# Designing a minibinder against a Microscilla STAS/SEC14 protein

The target is a STAS/SEC14 domain-containing protein from Microscilla.

Target sequence: MLQELFNSDFCTISFNKSQQNIQIAWQTPPVAIENQDFKDSLSQLVLVIEAYQPVSLIINAEYFNFTIEPELQEWYQQNIITKYLEANIKKIGIIKPQDFVTGLSMEQMFKAVVSSGKISLSFFNDIDAVNDWLNEQEIAA

Starting binder: MSEFEHRVELFKDWVEGILEMVAETIKELKNLKDKKDRKKILEVYEYLYKQLDKLEKEAKSEKSKKKLKKIRKQIDKRYEKFLSQ

In silico complex, binder last:
Amino acid sequence: MLQELFNSDFCTISFNKSQQNIQIAWQTPPVAIENQDFKDSLSQLVLVIEAYQPVSLIINAEYFNFTIEPELQEWYQQNIITKYLEANIKKIGIIKPQDFVTGLSMEQMFKAVVSSGKISLSFFNDIDAVNDWLNEQEIAA
Amino acid sequence: MSEFEHRVELFKDWVEGILEMVAETIKELKNLKDKKDRKKILEVYEYLYKQLDKLEKEAKSEKSKKKLKKIRKQIDKRYEKFLSQ
Repeated sequence: MLQELFNSDFCTISFNKSQQNIQIAWQTPPVAIENQDFKDSLSQLVLVIEAYQPVSLIINAEYFNFTIEPELQEWYQQNIITKYLEANIKKIGIIKPQDFVTGLSMEQMFKAVVSSGKISLSFFNDIDAVNDWLNEQEIAA
Repeated sequence: MSEFEHRVELFKDWVEGILEMVAETIKELKNLKDKKDRKKILEVYEYLYKQLDKLEKEAKSEKSKKKLKKIRKQIDKRYEKFLSQ
């Protein structure tokens, strides 16, 4: 059962008690998202993570249409990734953005995390694929 | 290192990563036979040049201008190869 914890023009943040995961779902806002809106949304995510101590995170970026420029990527590494690690989040599943440039920028932002091996992080086409992966079932390729 | 010089270094690393992913994407799309897929790659280059143009307008030191020129040459090389395909 999914419990909504935060809702804004830019995202919703929800807790799945049975799976012990948090899902942040980016929305199509009425105004263009800017750097501070991104930072504010992720600051809320950190507070929710600290409060609920999830084992995994789902980032639904399907409607995320904001190219994360290098300075903001550096901020994300220093302020958000560090919090994922401190909270012992083990898996992060990302539903790919529809916008191609946004998707490449996002992959670039997570490249260091993937190569570090400290968090298992993968990109998926839909929520069903993420849920299958999070359940750690052996599935033929 | 100045704040602007740091921005240029971050941009350089970001461009290198994006160009690597573009090369990988082109392989996955069977060398861009679909016009829709080719347009996606064009949009990436358009975005890279837009960001580079912005930084070049802001650059004041000769060191920064020279580094941005090197980054432009790197993008141009990959873009010219893409256009020839």

Nothing here is measured in the laboratory: every structure and outcome is a computational prediction.

## 1. Arg7→Val/Glu20→Ala

Q: On the binder's first helix, Arg7 forms a salt bridge with target Glu71, and Glu20 forms one with target Lys111. Is predicted binding preserved, improved, or reduced following Arg7→Val/Glu20→Ala?

A: Reduced, so we keep the starting design. Val7 still touches target Glu71, but both salt bridges disappear, and binder Thr25 loses target Phe100. The missing charge pairs are the likely cause, though we cannot separate their contributions.

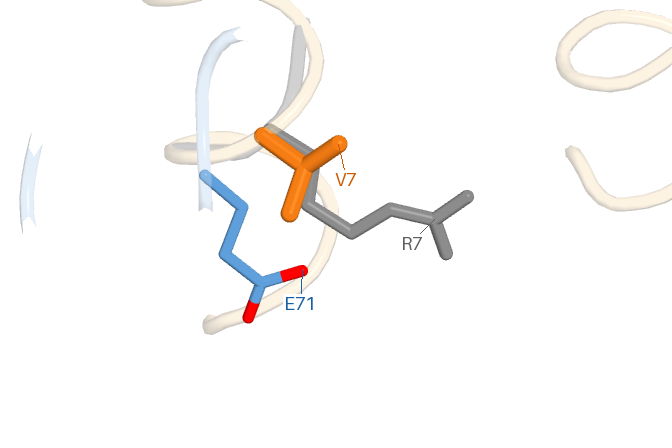
Arg7→Val beside target Glu71, with the old side chain gray, the new one orange and the target blue. In every panel, a dashed line is a polar contact in that particular model; some don't hold up in repeat predictions, and the text doesn't count them.

## 2. Ile18→Leu/Tyr47→Phe

Q: Binder Ile18 rests against target Leu104, while Tyr47, on the second helix, lies against target Thr67 and Val101. Would swapping the best design so far for the Ile18→Leu/Tyr47→Phe mutant improve predicted binding?

A: No, it's a lateral change, and we leave it aside. Both replacements keep those contacts, and binder Trp14 gains packing and hydrogen bonds with target Gln108. Similar hydrophobic side chains seem acceptable, and the tyrosine hydroxyl looks dispensable.

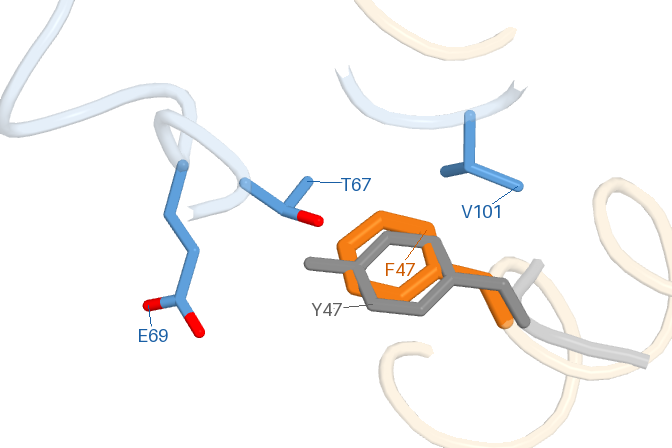
Tyr47→Phe with target Thr67, Glu69 and Val101.

## 3. Phe11→His/Gln51→Arg

Q: Phe11, on the binder's first helix, grazes target Pro70, and Gln51, on the second, just reaches target Glu69. Would Phe11→His/Gln51→Arg make modelled binding worse or better?

A: Neither, so the starting design stays. His11 remains marginal, while Arg51 settles against target Glu69 and forms a salt bridge. An exposed charge pair may only just repay the cost of shedding water, or the two mutations may offset each other.

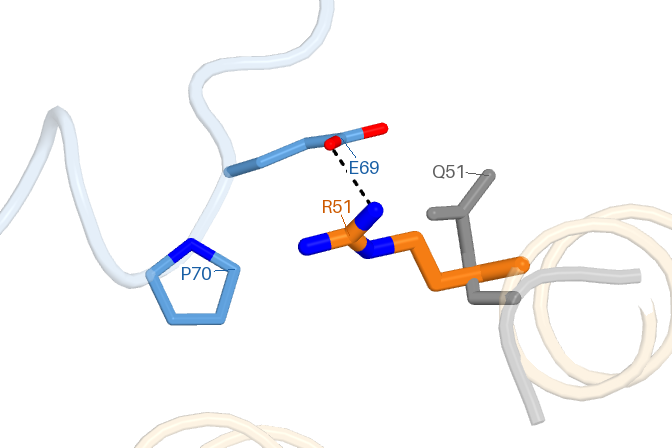
Gln51→Arg with target Glu69 and Pro70.

## 4. Leu10→Glu/Met21→Pro

Q: Along the binder's first helix, Leu10 contacts target Pro70, Glu71 and Glu74, and Met21 contacts target Leu104, Glu107 and Gln108. Is the Leu10→Glu/Met21→Pro mutant predicted to bind worse than the best design so far?

A: Yes, far worse, and it is discarded. It cannot be placed reliably on the target. Either mutation could be responsible: Glu10 would bring negative charge beside target glutamates, and Pro21 removes a long hydrophobic side chain while probably disrupting the helix.

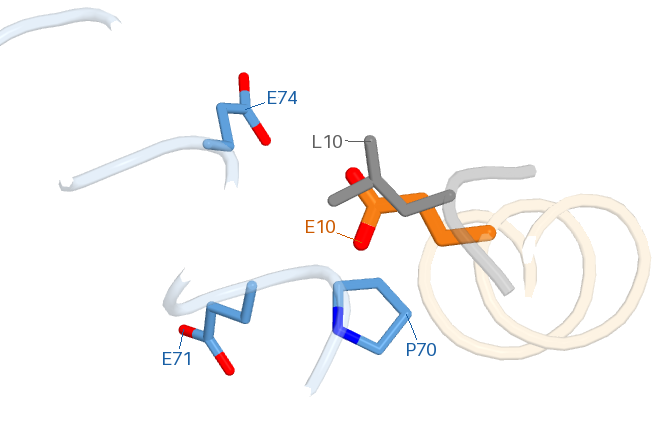
Leu10→Glu with target Pro70, Glu71 and Glu74.

## 5. Phe11→Leu/Val44→Ala

Q: Binder Phe11 only brushes target Pro70, whereas Val44, on the second helix, sits against target Phe100 and Leu104. Is computed binding preserved, improved, or reduced following Phe11→Leu/Val44→Ala?

A: Improved, and both mutations are carried forward. Leu11 has no lasting target contact, and Ala44 merely skims target Phe100, Val101 and Leu104. The gains appear elsewhere: binder Trp14 meets target Gln108, and binder Tyr47 reaches target Ser105 and hydrogen-bonds to the backbone of target Ile68, although binder Leu10 loses target Pro70. Smaller side chains may let the helices settle more snugly, but neither mutation can be credited alone.

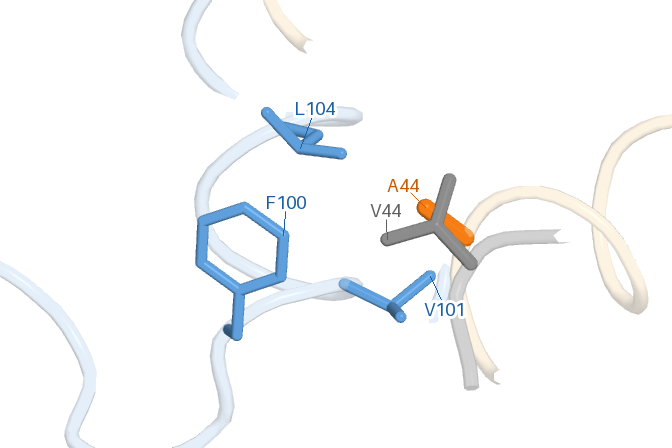
Val44→Ala with target Phe100, Val101 and Leu104.

## 6. Ile18→Val/Glu20→Asp

Q: Binder Ile18 leans on target Leu104, and binder Glu20 pairs with target Lys111. Would trading the best design so far for the Ile18→Val/Glu20→Asp mutant improve expected binding?

A: No, it's a setback, and neither mutation stays. Val18 makes only glancing contact with target Leu104 and Gln108, and Asp20 loses the salt bridge. Each side chain keeps its chemical character but is one carbon shorter, which suggests that reach matters here.

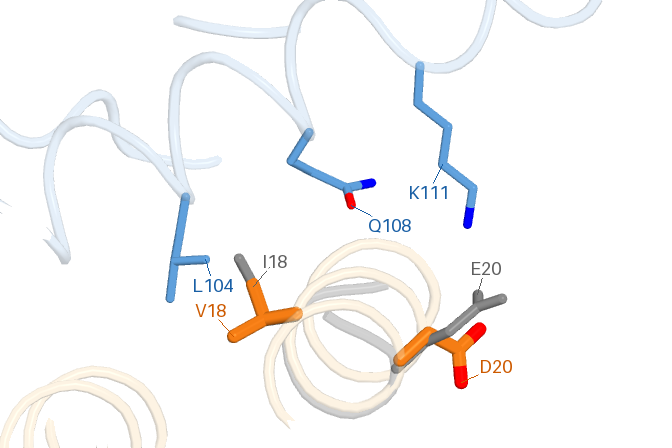
Ile18→Val/Glu20→Asp with target Leu104, Gln108 and Lys111.

## 7. Gly17→Leu/Tyr47→Thr

Q: Gly17, on the binder's first helix, lightly touches target Gln108 and Lys111. Binder Tyr47 contacts target Thr67, Val101 and Ser105 and hydrogen-bonds to the Ile68 backbone. Would Gly17→Leu/Tyr47→Thr make predicted binding worse or better?

A: Far worse, so we drop it. No dependable arrangement of the complex emerges. Leucine may crowd the space that glycine leaves open, while the short, polar threonine probably cannot replace the ring's packing.

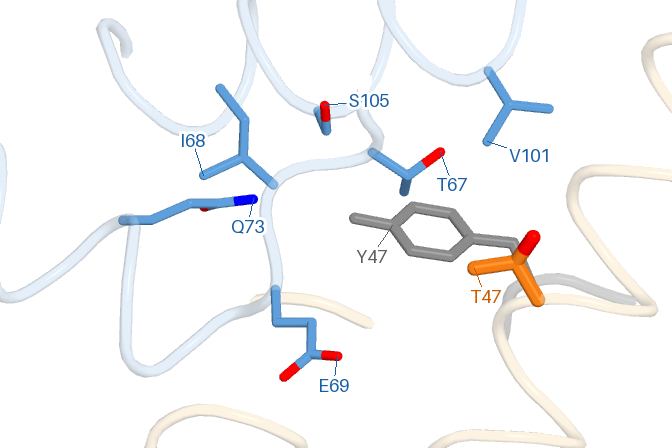
Tyr47→Thr, overlaid on the earlier design's pose, with target Thr67, Ile68, Val101 and Ser105.

## 8. Ile18→Arg/Gln51→Glu

Q: Binder Ile18 contacts target Leu104, and binder Gln51 now lies against target Glu69 and Pro70. Is the Ile18→Arg/Gln51→Glu mutant computed to bind worse than the best design so far?

A: Yes, far worse, and it is set aside. The binder sits differently, with Arg18 lacking a stable partner and Glu51 against target Phe100. A charge facing hydrophobic target Leu104 and an acid facing target Glu69 could each disfavor the earlier arrangement.

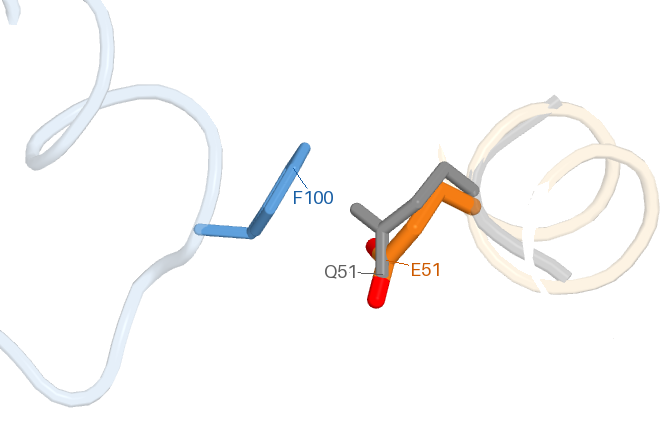
Gln51→Glu with target Phe100, the previous binder overlaid on the mutant's pose.

## 9. His6→Lys/Thr25→Trp

Q: Toward opposite ends of the binder's first helix, His6 touches and hydrogen-bonds to target Glu74, and Thr25 meets target Phe100. Is modelled binding preserved, improved, or reduced following His6→Lys/Thr25→Trp?

A: Reduced, so neither is kept. Despite its complementary charge, Lys6 does not hold target Glu74, while Trp25 still contacts target Phe100. The lost histidine interaction is a plausible cause, though tryptophan's bulk may contribute.

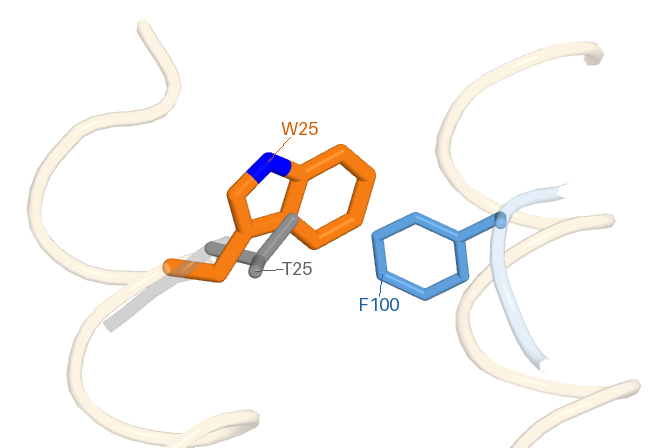
Thr25→Trp with target Phe100.

## 10. Gly17→Asn/Lys40→Met

Q: Binder Gly17 grazes target Gln108 and Lys111, and Lys40, on the second helix, lies along target Phe100. Would replacing the best design so far with the Gly17→Asn/Lys40→Met mutant improve predicted binding?

A: No, it's a lateral change and is not adopted. Asn17 nestles against target Gln108 and Lys111 and hydrogen-bonds to both, while binder Met40 and Ala44 contact target Phe100. The new hydrogen bonds may simply replace ones these polar groups would make with water.

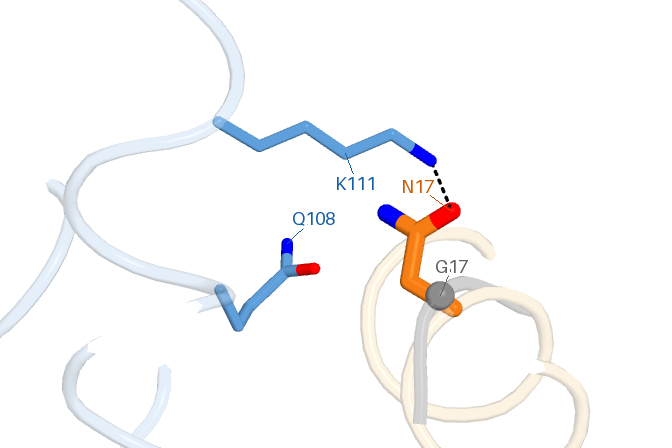
Gly17→Asn with target Gln108 and Lys111.

## 11. Glu20→Tyr/Lys40→Tyr

Q: Binder Glu20 makes its salt bridge to target Lys111, and binder Lys40 flanks target Phe100. Would Glu20→Tyr/Lys40→Tyr make computed binding worse or better?

A: Worse, and both are dropped. Tyr40 keeps the contact with target Phe100, but Tyr20 finds no lasting partner. Alanine, aspartate and tyrosine at position 20 all lose the salt bridge in mutants that fare worse. That points to glutamate's importance, although each comes with a second mutation.

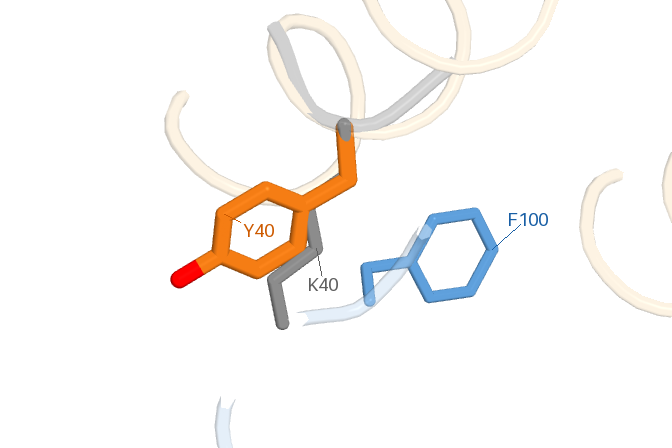
Lys40→Tyr with target Phe100.

## 12. Ile18→Asn/Lys40→Tyr

Q: Binder Ile18 and Lys40 cover target Leu104 and Phe100, respectively. Is the Ile18→Asn/Lys40→Tyr mutant expected to bind worse than the best design so far?

A: Yes, far worse. It has no trustworthy placement and is discarded. The previous mutant stays in place with the same Tyr40, so suspicion falls on Asn18, whose polar amide is a poor match for target Leu104.

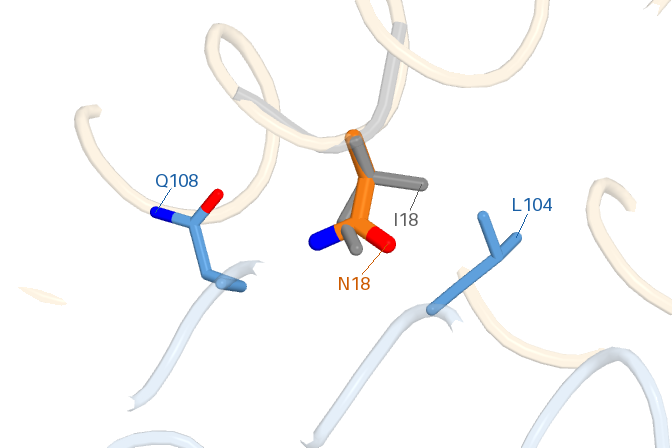
Ile18→Asn with target Leu104 and Gln108.

## 13. Tyr47→Ile/Lys73→Glu

Q: Binder Tyr47 touches target Thr67, Val101 and Ser105 and hydrogen-bonds to the Ile68 backbone. Lys73, on the binder's third helix, has no regular target contact. Is predicted binding preserved, improved, or reduced following Tyr47→Ile/Lys73→Glu?

A: Improved, and both join Leu11 and Ala44 in the best design so far. Ile47 retains target Thr67 and Val101, and binder Trp14 takes over the hydrogen bond to the target's Ile68 backbone. The compact isoleucine may give tryptophan room to approach that loop. Binder Glu73 stays off the interface, though an indirect contribution is possible.

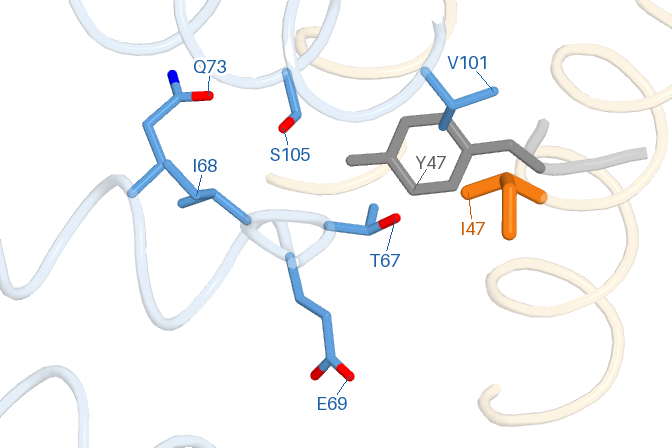
Tyr47→Ile with target Thr67, Ile68, Val101 and Ser105.

## 14. Lys35→Pro/Ile47→Tyr

Q: Lys35, on the binder's second helix, has no consistent target partner, while binder Ile47 contacts target Thr67 and Val101. Would swapping the best design so far for the Lys35→Pro/Ile47→Tyr mutant improve modelled binding?

A: No, it's a setback, and we keep neither. Tyr47 regains target Ser105 and the Ile68 backbone hydrogen bond, which binder Trp14 loses. Since binder Glu73 is still present, this supports a preference for Ile47, although Pro35 could disturb its helix without engaging the target.

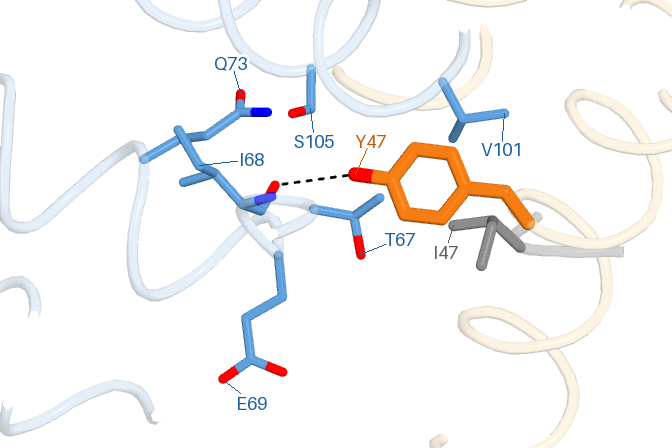
Ile47→Tyr with target Thr67, Ile68, Val101 and Ser105.

## 15. Trp14→Tyr/Ile47→Tyr

Q: Trp14, on the binder's first helix, hydrogen-bonds to the target's Ile68 backbone and lies against target Pro70 and Gln108. Binder Ile47 meets target Thr67 and Val101. Would Trp14→Tyr/Ile47→Tyr make expected binding worse or better?

A: Worse, so neither is retained. The tyrosines preserve all those contacts, and Tyr14 adds target Gln73. Target Pro70 gains binder Leu10 but loses binder Gln51. The contacts alone do not explain the decline.

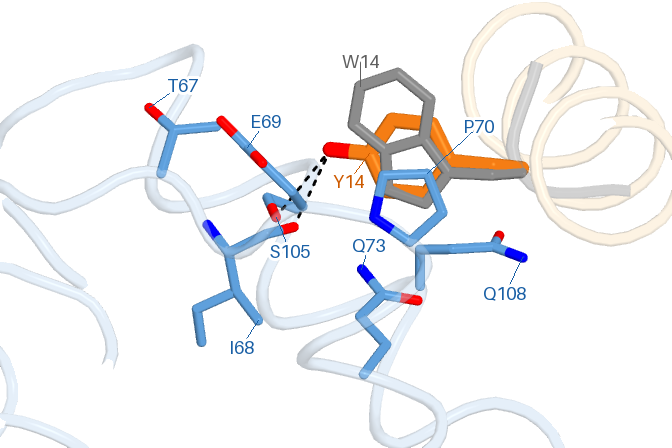
Trp14→Tyr with target Ile68, Pro70, Gln73 and Gln108.

## 16. Trp14→Tyr/Thr25→Ala

Q: Binder Trp14 spans target Ile68, Pro70 and Gln108, and binder Thr25 touches target Phe100. Is the Trp14→Tyr/Thr25→Ala mutant predicted to bind worse than the best design so far?

A: Yes, it is worse, and we leave it behind. Ala25 still reaches target Phe100. Tyr14 contacts target Pro70 and Gln73 but loses Gln108 and the backbone hydrogen bond. Both Tyr14 mutants fall short, suggesting that tryptophan's larger ring system fits this site better.

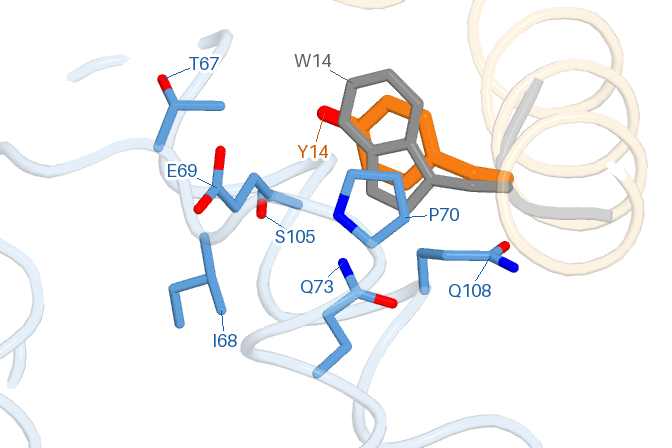
Trp14→Tyr among target residues including Ile68, Pro70, Gln73 and Gln108.

## 17. His6→Phe/Gly17→Glu

Q: Binder His6 hydrogen-bonds to target Glu74, and binder Gly17 sits at the fringe of target Gln108 and Lys111. Is computed binding preserved, improved, or reduced following His6→Phe/Gly17→Glu?

A: Greatly reduced, and the mutant is dropped. Neither new residue engages the target consistently. Binder Leu10 also loses target Glu74, binder Trp14 its hydrogen bond to target Ile68, and binder Gln51 its contact with target Pro70. Phenylalanine cannot supply histidine's hydrogen bond, and glutamate may fit poorly where the shorter asparagine is tolerated. Either could shift the helix.

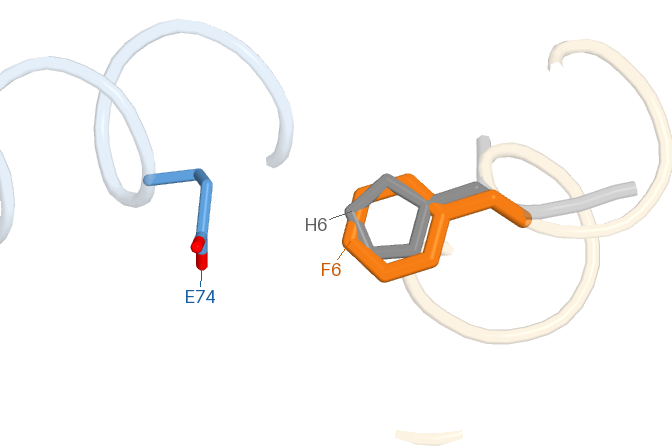
His6→Phe with target Glu74.

## 18. Trp14→Asn/Ile47→Asn

Q: Binder Trp14 engages target Ile68, Pro70 and Gln108, and binder Ile47 covers target Thr67 and Val101. Would exchanging the best design so far for the Trp14→Asn/Ile47→Asn mutant improve predicted binding?

A: No, it's a large setback and is not kept. The binder's position on the target becomes uncertain. Replacing both side chains with small amides probably strips too much hydrophobic surface from the middle of the interface.

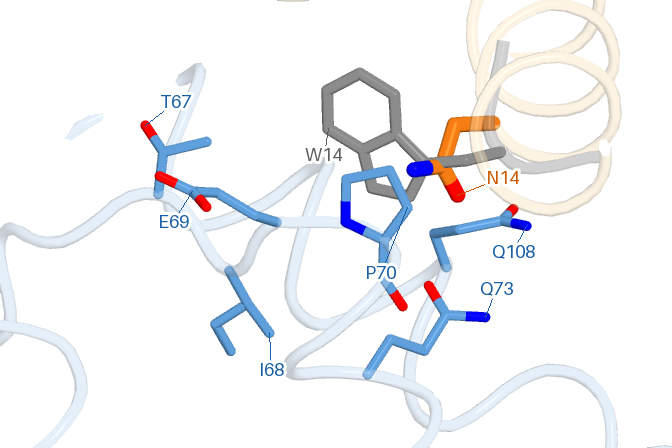
Trp14→Asn, overlaid on the earlier design's pose, with target Ile68, Pro70 and Gln108.

## What this target wants from a binder

The best design overall is mutant 13, which carries Phe11→Leu/Val44→Ala/Tyr47→Ile/Lys73→Glu. It is predicted to bind far better than the starting design, and its interface is modelled with confidence.

Final binder: MSEFEHRVELLKDWVEGILEMVAETIKELKNLKDKKDRKKILEAYEILYKQLDKLEKEAKSEKSKKKLKKIREQIDKRYEKFLSQ

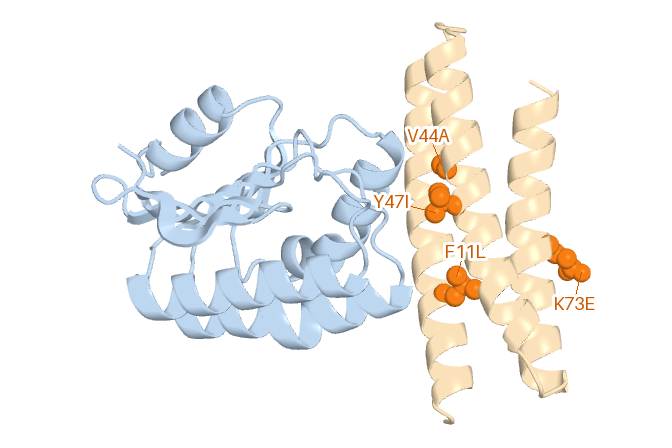
The whole final complex, with the target pale blue, the binder pale orange and the side chains that differ from the start as orange spheres.

The predictions favor a hydrophobic center. Binder position 14 suits tryptophan, which lies against target Pro70 and Gln108 and hydrogen-bonds to the Ile68 backbone. Position 18 suits isoleucine or leucine against target Leu104, with binder Met21 alongside. Position 47 does best with isoleucine against target Thr67 and Val101, though aromatic rings also fit. Binder Thr25, Lys40 and Ile41 surround target Phe100, and the smaller Leu11 and Ala44 are favored as a pair.

Around that center, the predictions favor polar partners with enough reach: binder His6 with target Glu74, binder Arg7 with target Glu71, and binder Glu20 with target Lys111. The final model also pairs binder Lys54 with target Glu69 and sets binder Gln51 against target Pro70. Additional polar contacts, like those from binder Asn17 or Arg51, need not improve predicted binding.

Because every mutation comes paired with another, what to avoid remains an inference. The predictions disfavor polar or charged residues at binder position 18, small polar ones at 14 and 47, leucine or glutamate at 17, and replacing His6 or Glu20. They also argue against proline within the helices, and against acids at 10 or 51, where the binder faces the target's glutamates.